The starting design was an 87-residue minibinder that set four of its strands against the sporulation protein YabP from Carboxydocella. Every structure and binding effect described here was predicted by computation, not measured.

Target sequence (possibly one domain of the protein): MESKKTVTGQRLEVLNREEVIITGVEHVDSFDEQVISLKTNLGNLILKGEGLNITQLNMEEGKLVVQGYLYSLTYAETKGGKSKGIFDKLLK

Starting design: GEEIEYEIEDVQIIKGKKKYLYALRLKVKKKGKVYDVYAVAYVDKKTKKFSININVYEDGSDDDNPLSEEELEEIVKEAIEEIEKEQ

The predicted pose of the binder on its target:
């Protein structure tokens, strides 16, 4: 029985800047050895580094493991709902 | 030679510039025992070379398994080739 897979929280673990473990991952939007772009339950998340390699991806548990040398880990926030929400309201 | 059967339980395909990424969940049966196999495979679009990372669980545990690395890689490659035939 595999009825439960909800991840209500998110954990980021960075080990020696060489391994990143992330939960709450909903989608891998794009990837290469320098940039990995993710959609998570807490917004979009951008990993930048060198030699980035996804070694585990379990979408049922929302878990991602990346190896490589990490430069930065950034939530790519657009201040959700600001101009988009207003624009939708005006169009209606 | 051993009787090894597998079933693809889940697949996610992510397209990169030069490579595809396949995230697979397989049920693999060997000698009556069932293993959960989770694999991430990078497949080069031009050369078709594979780079595979595999994690195996026996009925949801993290215990080691009797399937060899070579057997698991072959199963993953066969699964991906079957998925690609549907493209």
């Amino acid at each position: 029985m595999e009825s439960k897979k909800t991840v209500t929280g998110q954990r980021l673990e960075v080990l020696n800047r060489e391994e990143v473990i992330i939960t709450g991952v909903e989608h891998v939007d794009s990837f290469d050895e320098q940039v990995i772009s993710l959609k998570t339950n807490l917004g979009n998340l951008i990993l930048k580094g060198e030699g980035l390699n996804i070694t585990q991806l379990n979408m049922e548990e929302g878990k991602l493991v990346v190896q490589g040398y990490l430069y930065s880990l950034t939530y790519a926030e657009t201040k959700g709902g600001k101009s988009k929400g207003i624009f939708d309201k005006l169009l209606k | 030679g051993e009787e090894i059967e597998y079933e693809i339980e889940d697949v996610q395909i992510i397209k990169g510039k030069k490579k595809y990424l396949y995230a697979l969940r397989l049920k693999v049966k060997k000698k009556g025992k069932v293993y959960d196999v989770y694999a991430v495979a990078y497949v080069d679009k031009k050369t078709k070379k594979f780079s595979i990372n595999i994690n195996v669980y026996e009925d949801g545990s993290d215990d080691d398994n009797p399937l060899s690395e070579e057997e698991l890689e072959e199963i993953v490659k066969e699964a991906i080739e079957e998925i690609e035939k549907e493209q």

The binder's Ile14, Lys19, Leu21 and Tyr42 gathered around target Phe31, and Tyr42 also hydrogen-bonded to the backbone of target Ile54. Binder Val40 lay along the target strand from Ile54 to Leu57, with Ala23, Tyr38, Asn53 and Asn55 adding contacts along the same stretch. Target Glu60 formed a salt bridge with binder Arg25 but also sat near the like charge of binder Asp10. The current lead below means the best design up to that point.

## Trial 1

I14E/A23Y/N53S was predicted to be strongly unfavorable and was dropped. Binder Ile14 had rested on target Val28 and Phe31, Ala23 on target Leu57, and Asn53 on target Thr55. The variant had no reliable pose. A charge on a hydrophobic patch or a bulky ring in alanine's space could each explain that.

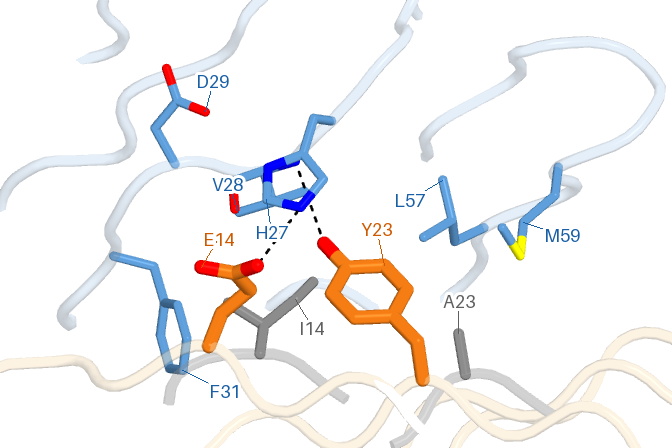
I14E and A23Y near target Val28, Phe31 and Leu57, with old side chains gray, new ones orange and target residues blue. Here and below, any dashes link polar atoms that lie close in one sampled model; the text counts only contacts that most of the models share.

## Trial 2

The K19R/N53D/N55G variant was predicted to bind more weakly than the current lead and was not kept. The three positions had leaned on target Phe31, Thr55 and Gln56 respectively, and their replacements only grazed the target. Binder Val40 also lost target Ile54. New contacts from binder Lys17, including a backbone hydrogen bond to target Phe31, apparently did not compensate.

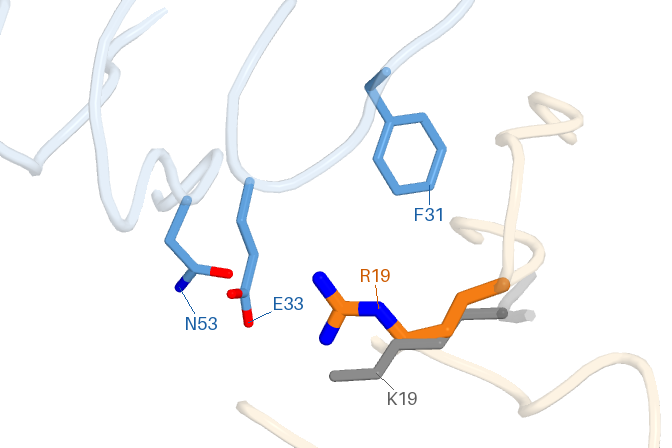
K19R near target Phe31, Glu33 and Asn53.

## Trial 3

Q12K/L21A/N53S sent predicted binding far below the current lead and was discarded. No dependable pose remained. Binder Gln12 had only brushed the target, whereas Leu21 had pressed against target Phe31 and Ile54. Shrinking it to alanine plausibly left a cavity, though the other changes may have contributed.

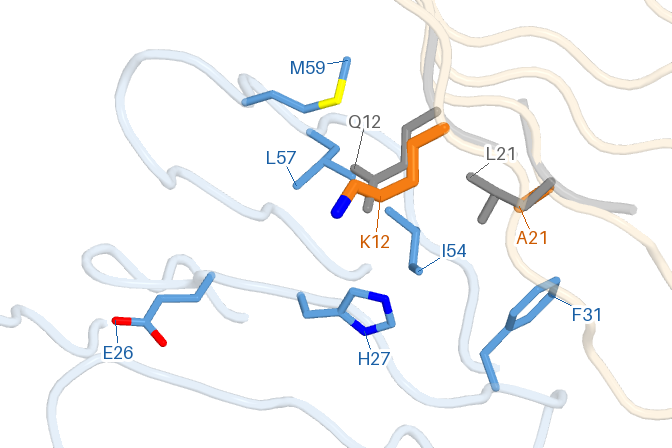
Q12K and L21A near target His27, Phe31, Ile54, Leu57 and Met59.

## Trial 4

In a word, the prediction for R25N/N55T was neutral, and the current lead stayed. On binder strand 2, Asn25 gave up arginine's salt bridge to target Glu60, while on strand 4, Thr55 made lighter contact with target Gln56. The salt bridge therefore seemed dispensable.

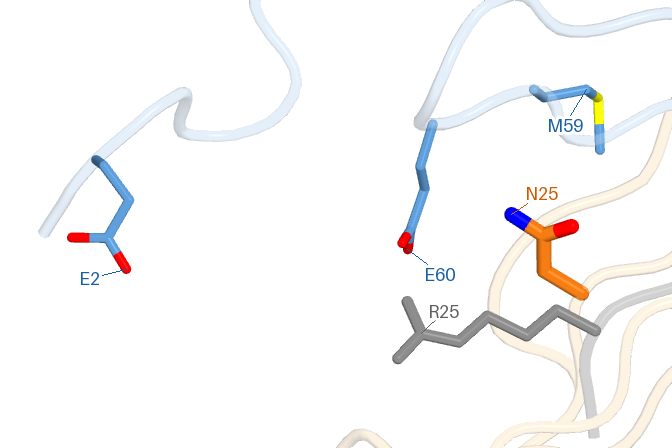
R25N near target Met59 and Glu60.

## Trial 5

Under Q12Y/Y38N, predicted affinity went up, and the variant became the current lead. On binder strand 1, Gln12 had merely skimmed target His27, Leu57 and Met59. Tyrosine packed against the latter two and hydrogen-bonded to the backbone of target Val28. Binder Asn38 lost the old ring's contact with target Asn58, so Tyr12 was the likelier source of the gain, although it was not tested alone.

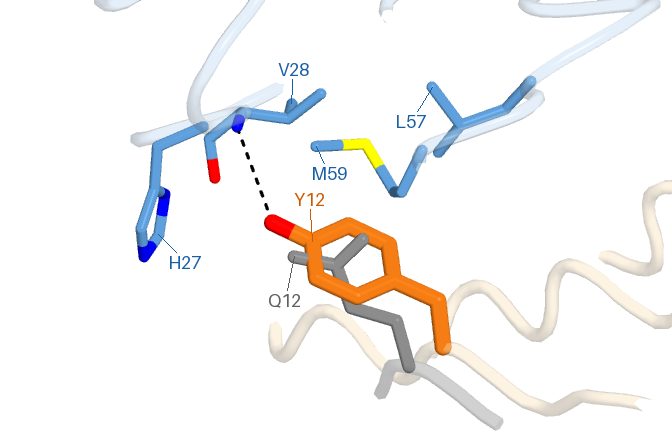
Q12Y near target His27, Val28, Leu57 and Met59.

## Trial 6

E3S/Y42F/N55T was computed to be highly unfavorable and was rejected. On binder strand 3, Phe42 still met target Phe31 and Ile54 but lost target Asn53 and, lacking a hydroxyl, the hydrogen bond to the Ile54 backbone. Binder position 3 made no lasting contact, and N55T had been tolerated earlier, which pointed to the missing hydroxyl.

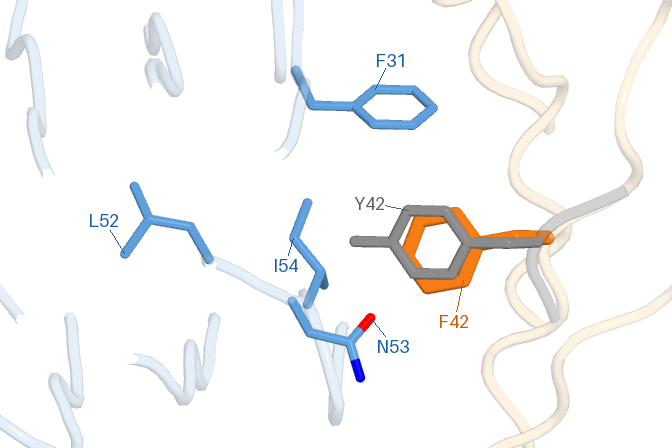
Y42F near target Phe31, Leu52, Asn53 and Ile54.

## Trial 7

Against the current lead, K19L/V40E was expected to bind far more weakly and was set aside. No trustworthy pose emerged. Binder Lys19 had by now only grazed target Phe31 and Glu33, but Val40 had covered the target from Ile54 to Leu57. Burying a carboxylate there was the more probable problem.

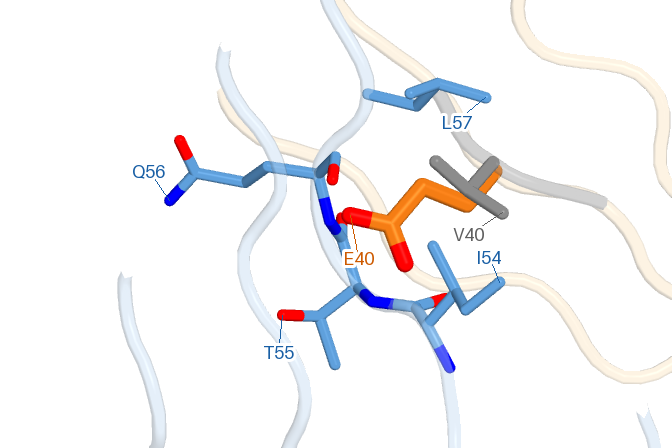
V40E, laid onto the earlier design's pose, near target Ile54, Thr55, Gln56 and Leu57.

## Trial 8

N55T/S61E left predicted binding essentially flat and was not adopted. Binder Thr55 again touched target Gln56 more lightly than asparagine had, at no evident cost. Binder loop position 61 had no stable contact before or after.

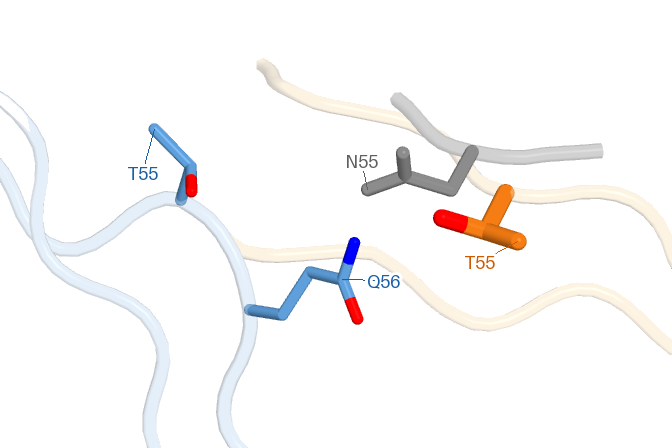
N55T near target Thr55 and Gln56.

## Trial 9

The computed verdict on Y12F/Y57D was worse, so the current lead stood. Binder Phe12 kept target Met59 but lost Leu57 and the hydrogen bond to the Val28 backbone, suggesting that the hydroxyl had held the ring in place. Binder Asp57 also gave up a faint contact with target Gln56 and may have shared the blame.

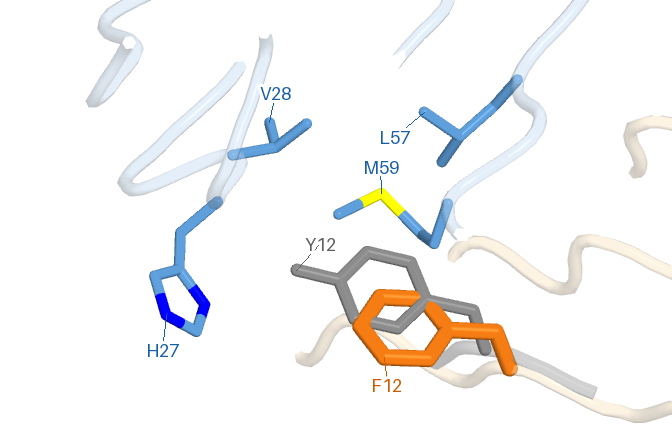
Y12F near target His27, Val28, Leu57 and Met59.

## Trial 10

With Y12W/L21E, modelled affinity fell sharply, and neither change was retained. The variant could not be placed with confidence. Tryptophan was larger than binder Tyr12 and lacked its hydroxyl, while glutamate put a charge where Leu21 had met target Phe31 and Ile54. Either could have disrupted the fit.

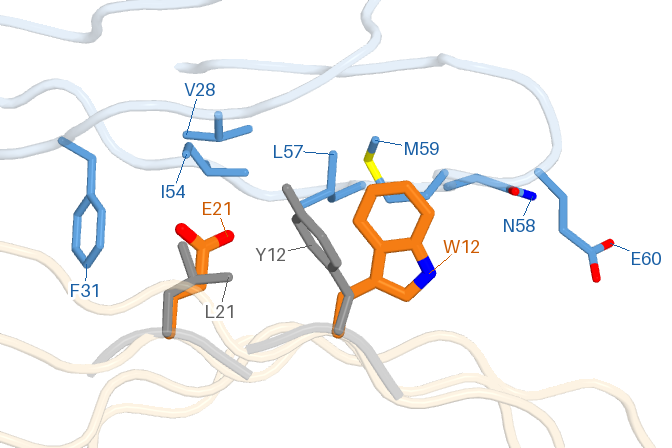
Y12W and L21E, laid onto the earlier design's pose, near target Val28, Phe31, Ile54, Leu57 and Met59.

## Trial 11

K19H/G60S had essentially no predicted effect and was not carried forward. Binder His19 packed on target Phe31, which lysine had only brushed, and loop position 60 still made no steady contact. That added packing was apparently not enough to matter.

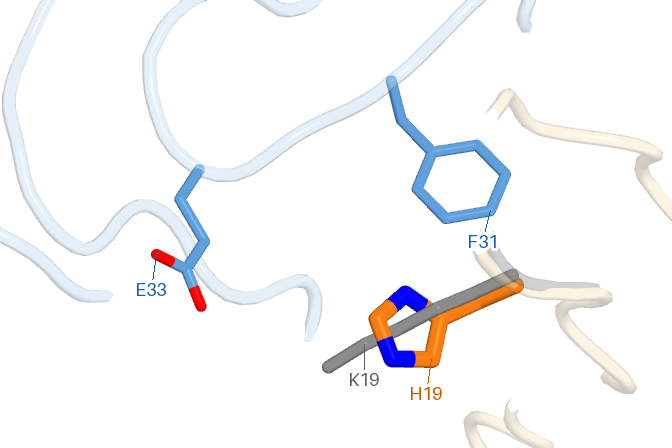
K19H near target Phe31 and Glu33.

## Trial 12

The L21Q/Y42F variant was modelled as binding much more weakly than the current lead and was dropped. It had no convincing pose. Both binder positions had contacted target Phe31 and Ile54, and the changes made one polar and removed the other's hydroxyl. Their effects could not be separated.

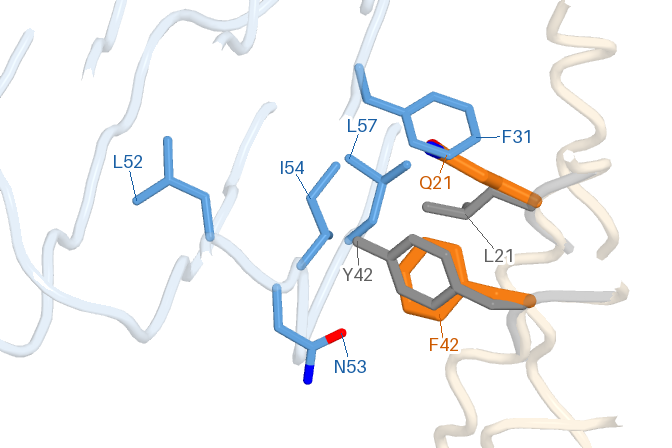
L21Q and Y42F, laid onto the earlier design's pose, near target Phe31, Asn53 and Ile54.

## Trial 13

L21Q/Y57M brought predicted binding well down and was discarded. Again the pose was unresolved, this time with binder Tyr42 intact. Binder Tyr57 had scarcely reached target Gln56, so the likelier cause was a polar amide replacing Leu21 against target Phe31 and Ile54.

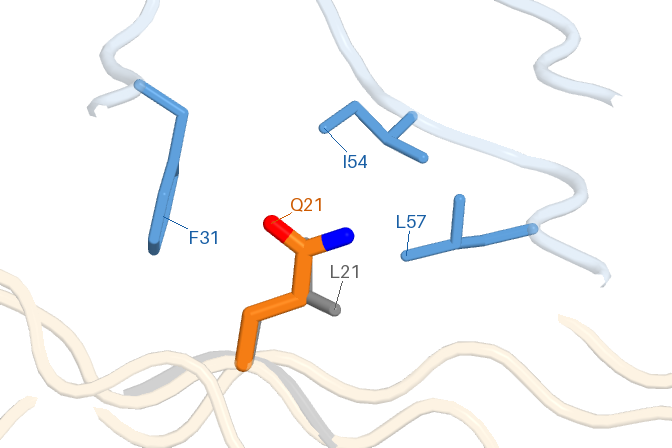
L21Q, laid onto the earlier design's pose, near target Phe31, Ile54 and Leu57.

## Trial 14

Summed up briefly, K19F/Y42F was far worse in the prediction and was rejected. No reliable pose was found. Losing binder Tyr42's hydrogen bond to target Ile54 fitted the earlier results, but a phenylalanine replacing Lys19 beside target Phe31 may also have interfered.

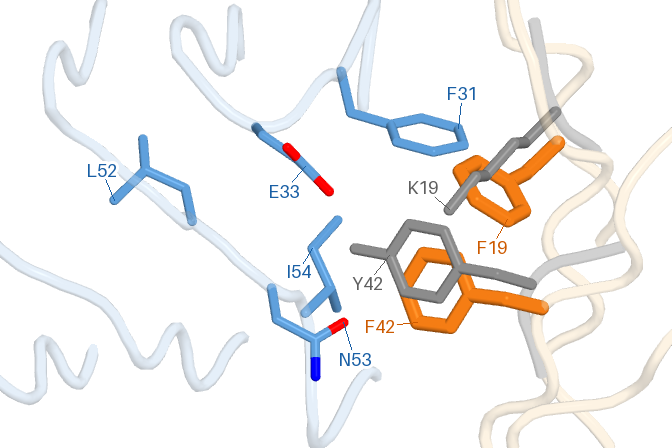
Y42F and K19F near target Phe31, Glu33, Asn53 and Ile54.

## Trial 15

Under D10S/K19Y/R25N, computed affinity rose, giving a new current lead. Binder Ser10 removed the like charge beside target Glu60, Asn25 gave up the salt bridge to it, and Tyr19 packed on target Phe31. Binder Tyr12 also gained packing on target Val28, and Asn38 hydrogen-bonded to the backbone of target Leu57. Reduced repulsion and fuller packing may both have helped, but no change was isolated.

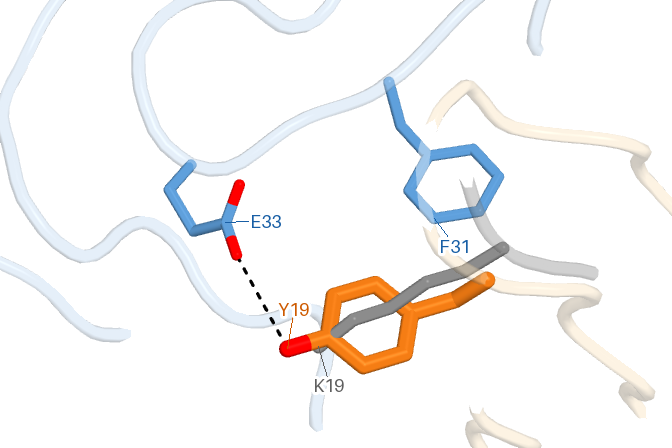
K19Y near target Phe31 and Glu33.

## Trial 16

E2P/N55T was predicted to be favorable and became the current lead. Binder Thr55 kept the packing on target Gln56 but lost a hydrogen bond that Asn55 had been making to it. Binder Ser10 settled against target Glu60, and loop position 2 had no steady contact either way. Since N55T had earlier appeared in neutral variants, the contacts did not clearly explain the gain.

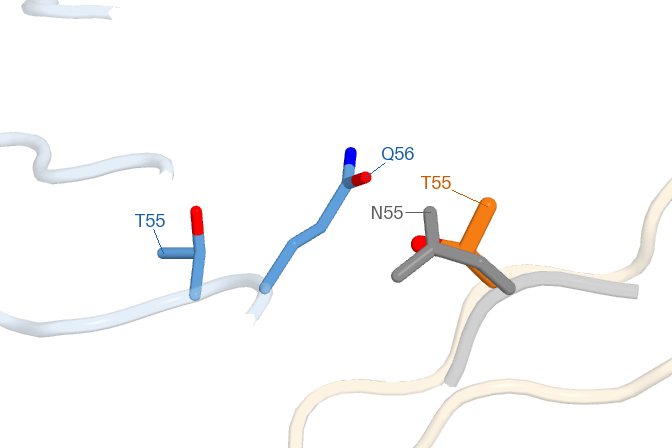
N55T near target Thr55 and Gln56.

## Trial 17

Compared with the current lead, Y42F/K77R was predicted to bind far more weakly and was not kept. Binder Phe42 retained target Phe31 and Ile54 but lost Asn53 and the backbone hydrogen bond. Position 77, in the binder's helix, had no steady contact, making this the clearest hint that the Tyr42 hydroxyl mattered.

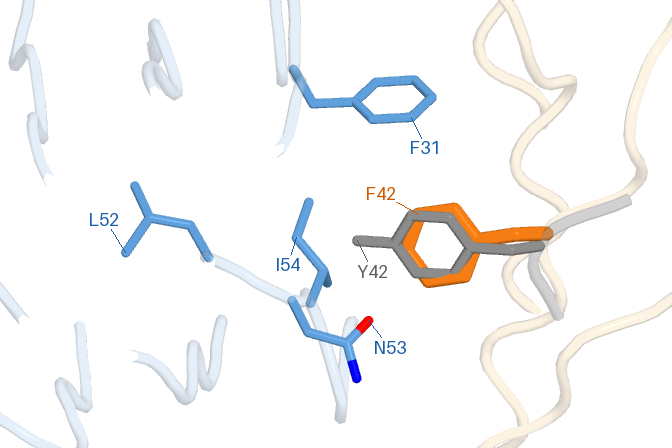
Y42F near target Phe31, Leu52, Asn53 and Ile54.

## What the predictions favored

The best design came from trial 16 and carried E2P/D10S/Q12Y/K19Y/R25N/Y38N/N55T. It was predicted to bind far better than the start, with a confidently modelled interface.

Final design: GPEIEYEIESVYIIKGKKYYLYALNLKVKKKGKVYDVNAVAYVDKKTKKFSINITVYEDGSDDDNPLSEEELEEIVKEAIEEIEKEQ

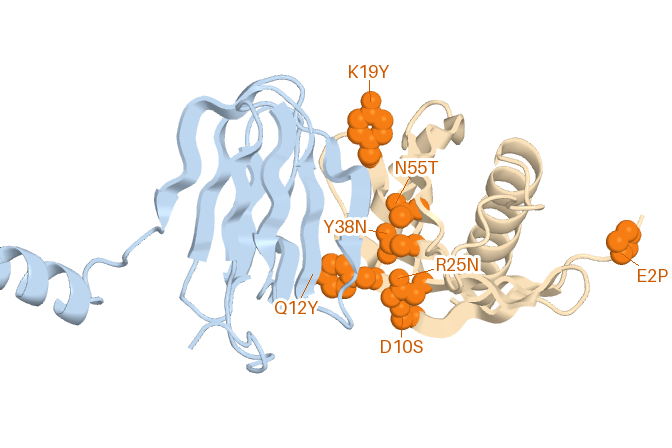
The final complex, with the target pale blue, the binder pale orange and side chains that differ from the start as orange spheres.

The predictions favored hydrophobic cover over target Val28, Phe31, Ile54 and Leu57, supplied by binder Ile14, Leu21, Ala23 and Val40. They also favored tyrosines at binder positions 12 and 42, each combining ring packing with a hydrogen bond to the target backbone, at Val28 and Ile54 respectively. In the final model, Tyr12 bonded to target His27 as well.

Around that core, the preferred design had Tyr19 on target Phe31, an uncharged Ser10 beside target Glu60, and Asn25 and Asn38 hydrogen-bonding to target Asn58 and the Leu57 backbone. Binder Asn53 rested on target Thr55, and binder position 55 accepted asparagine or threonine against target Gln56.

The changes to avoid, all seen only in combination, were charges at binder positions 14, 21 or 40, a small or polar residue at 21, a bulky ring at 23, serine or aspartate at 53, and phenylalanine in place of Tyr12 or Tyr42.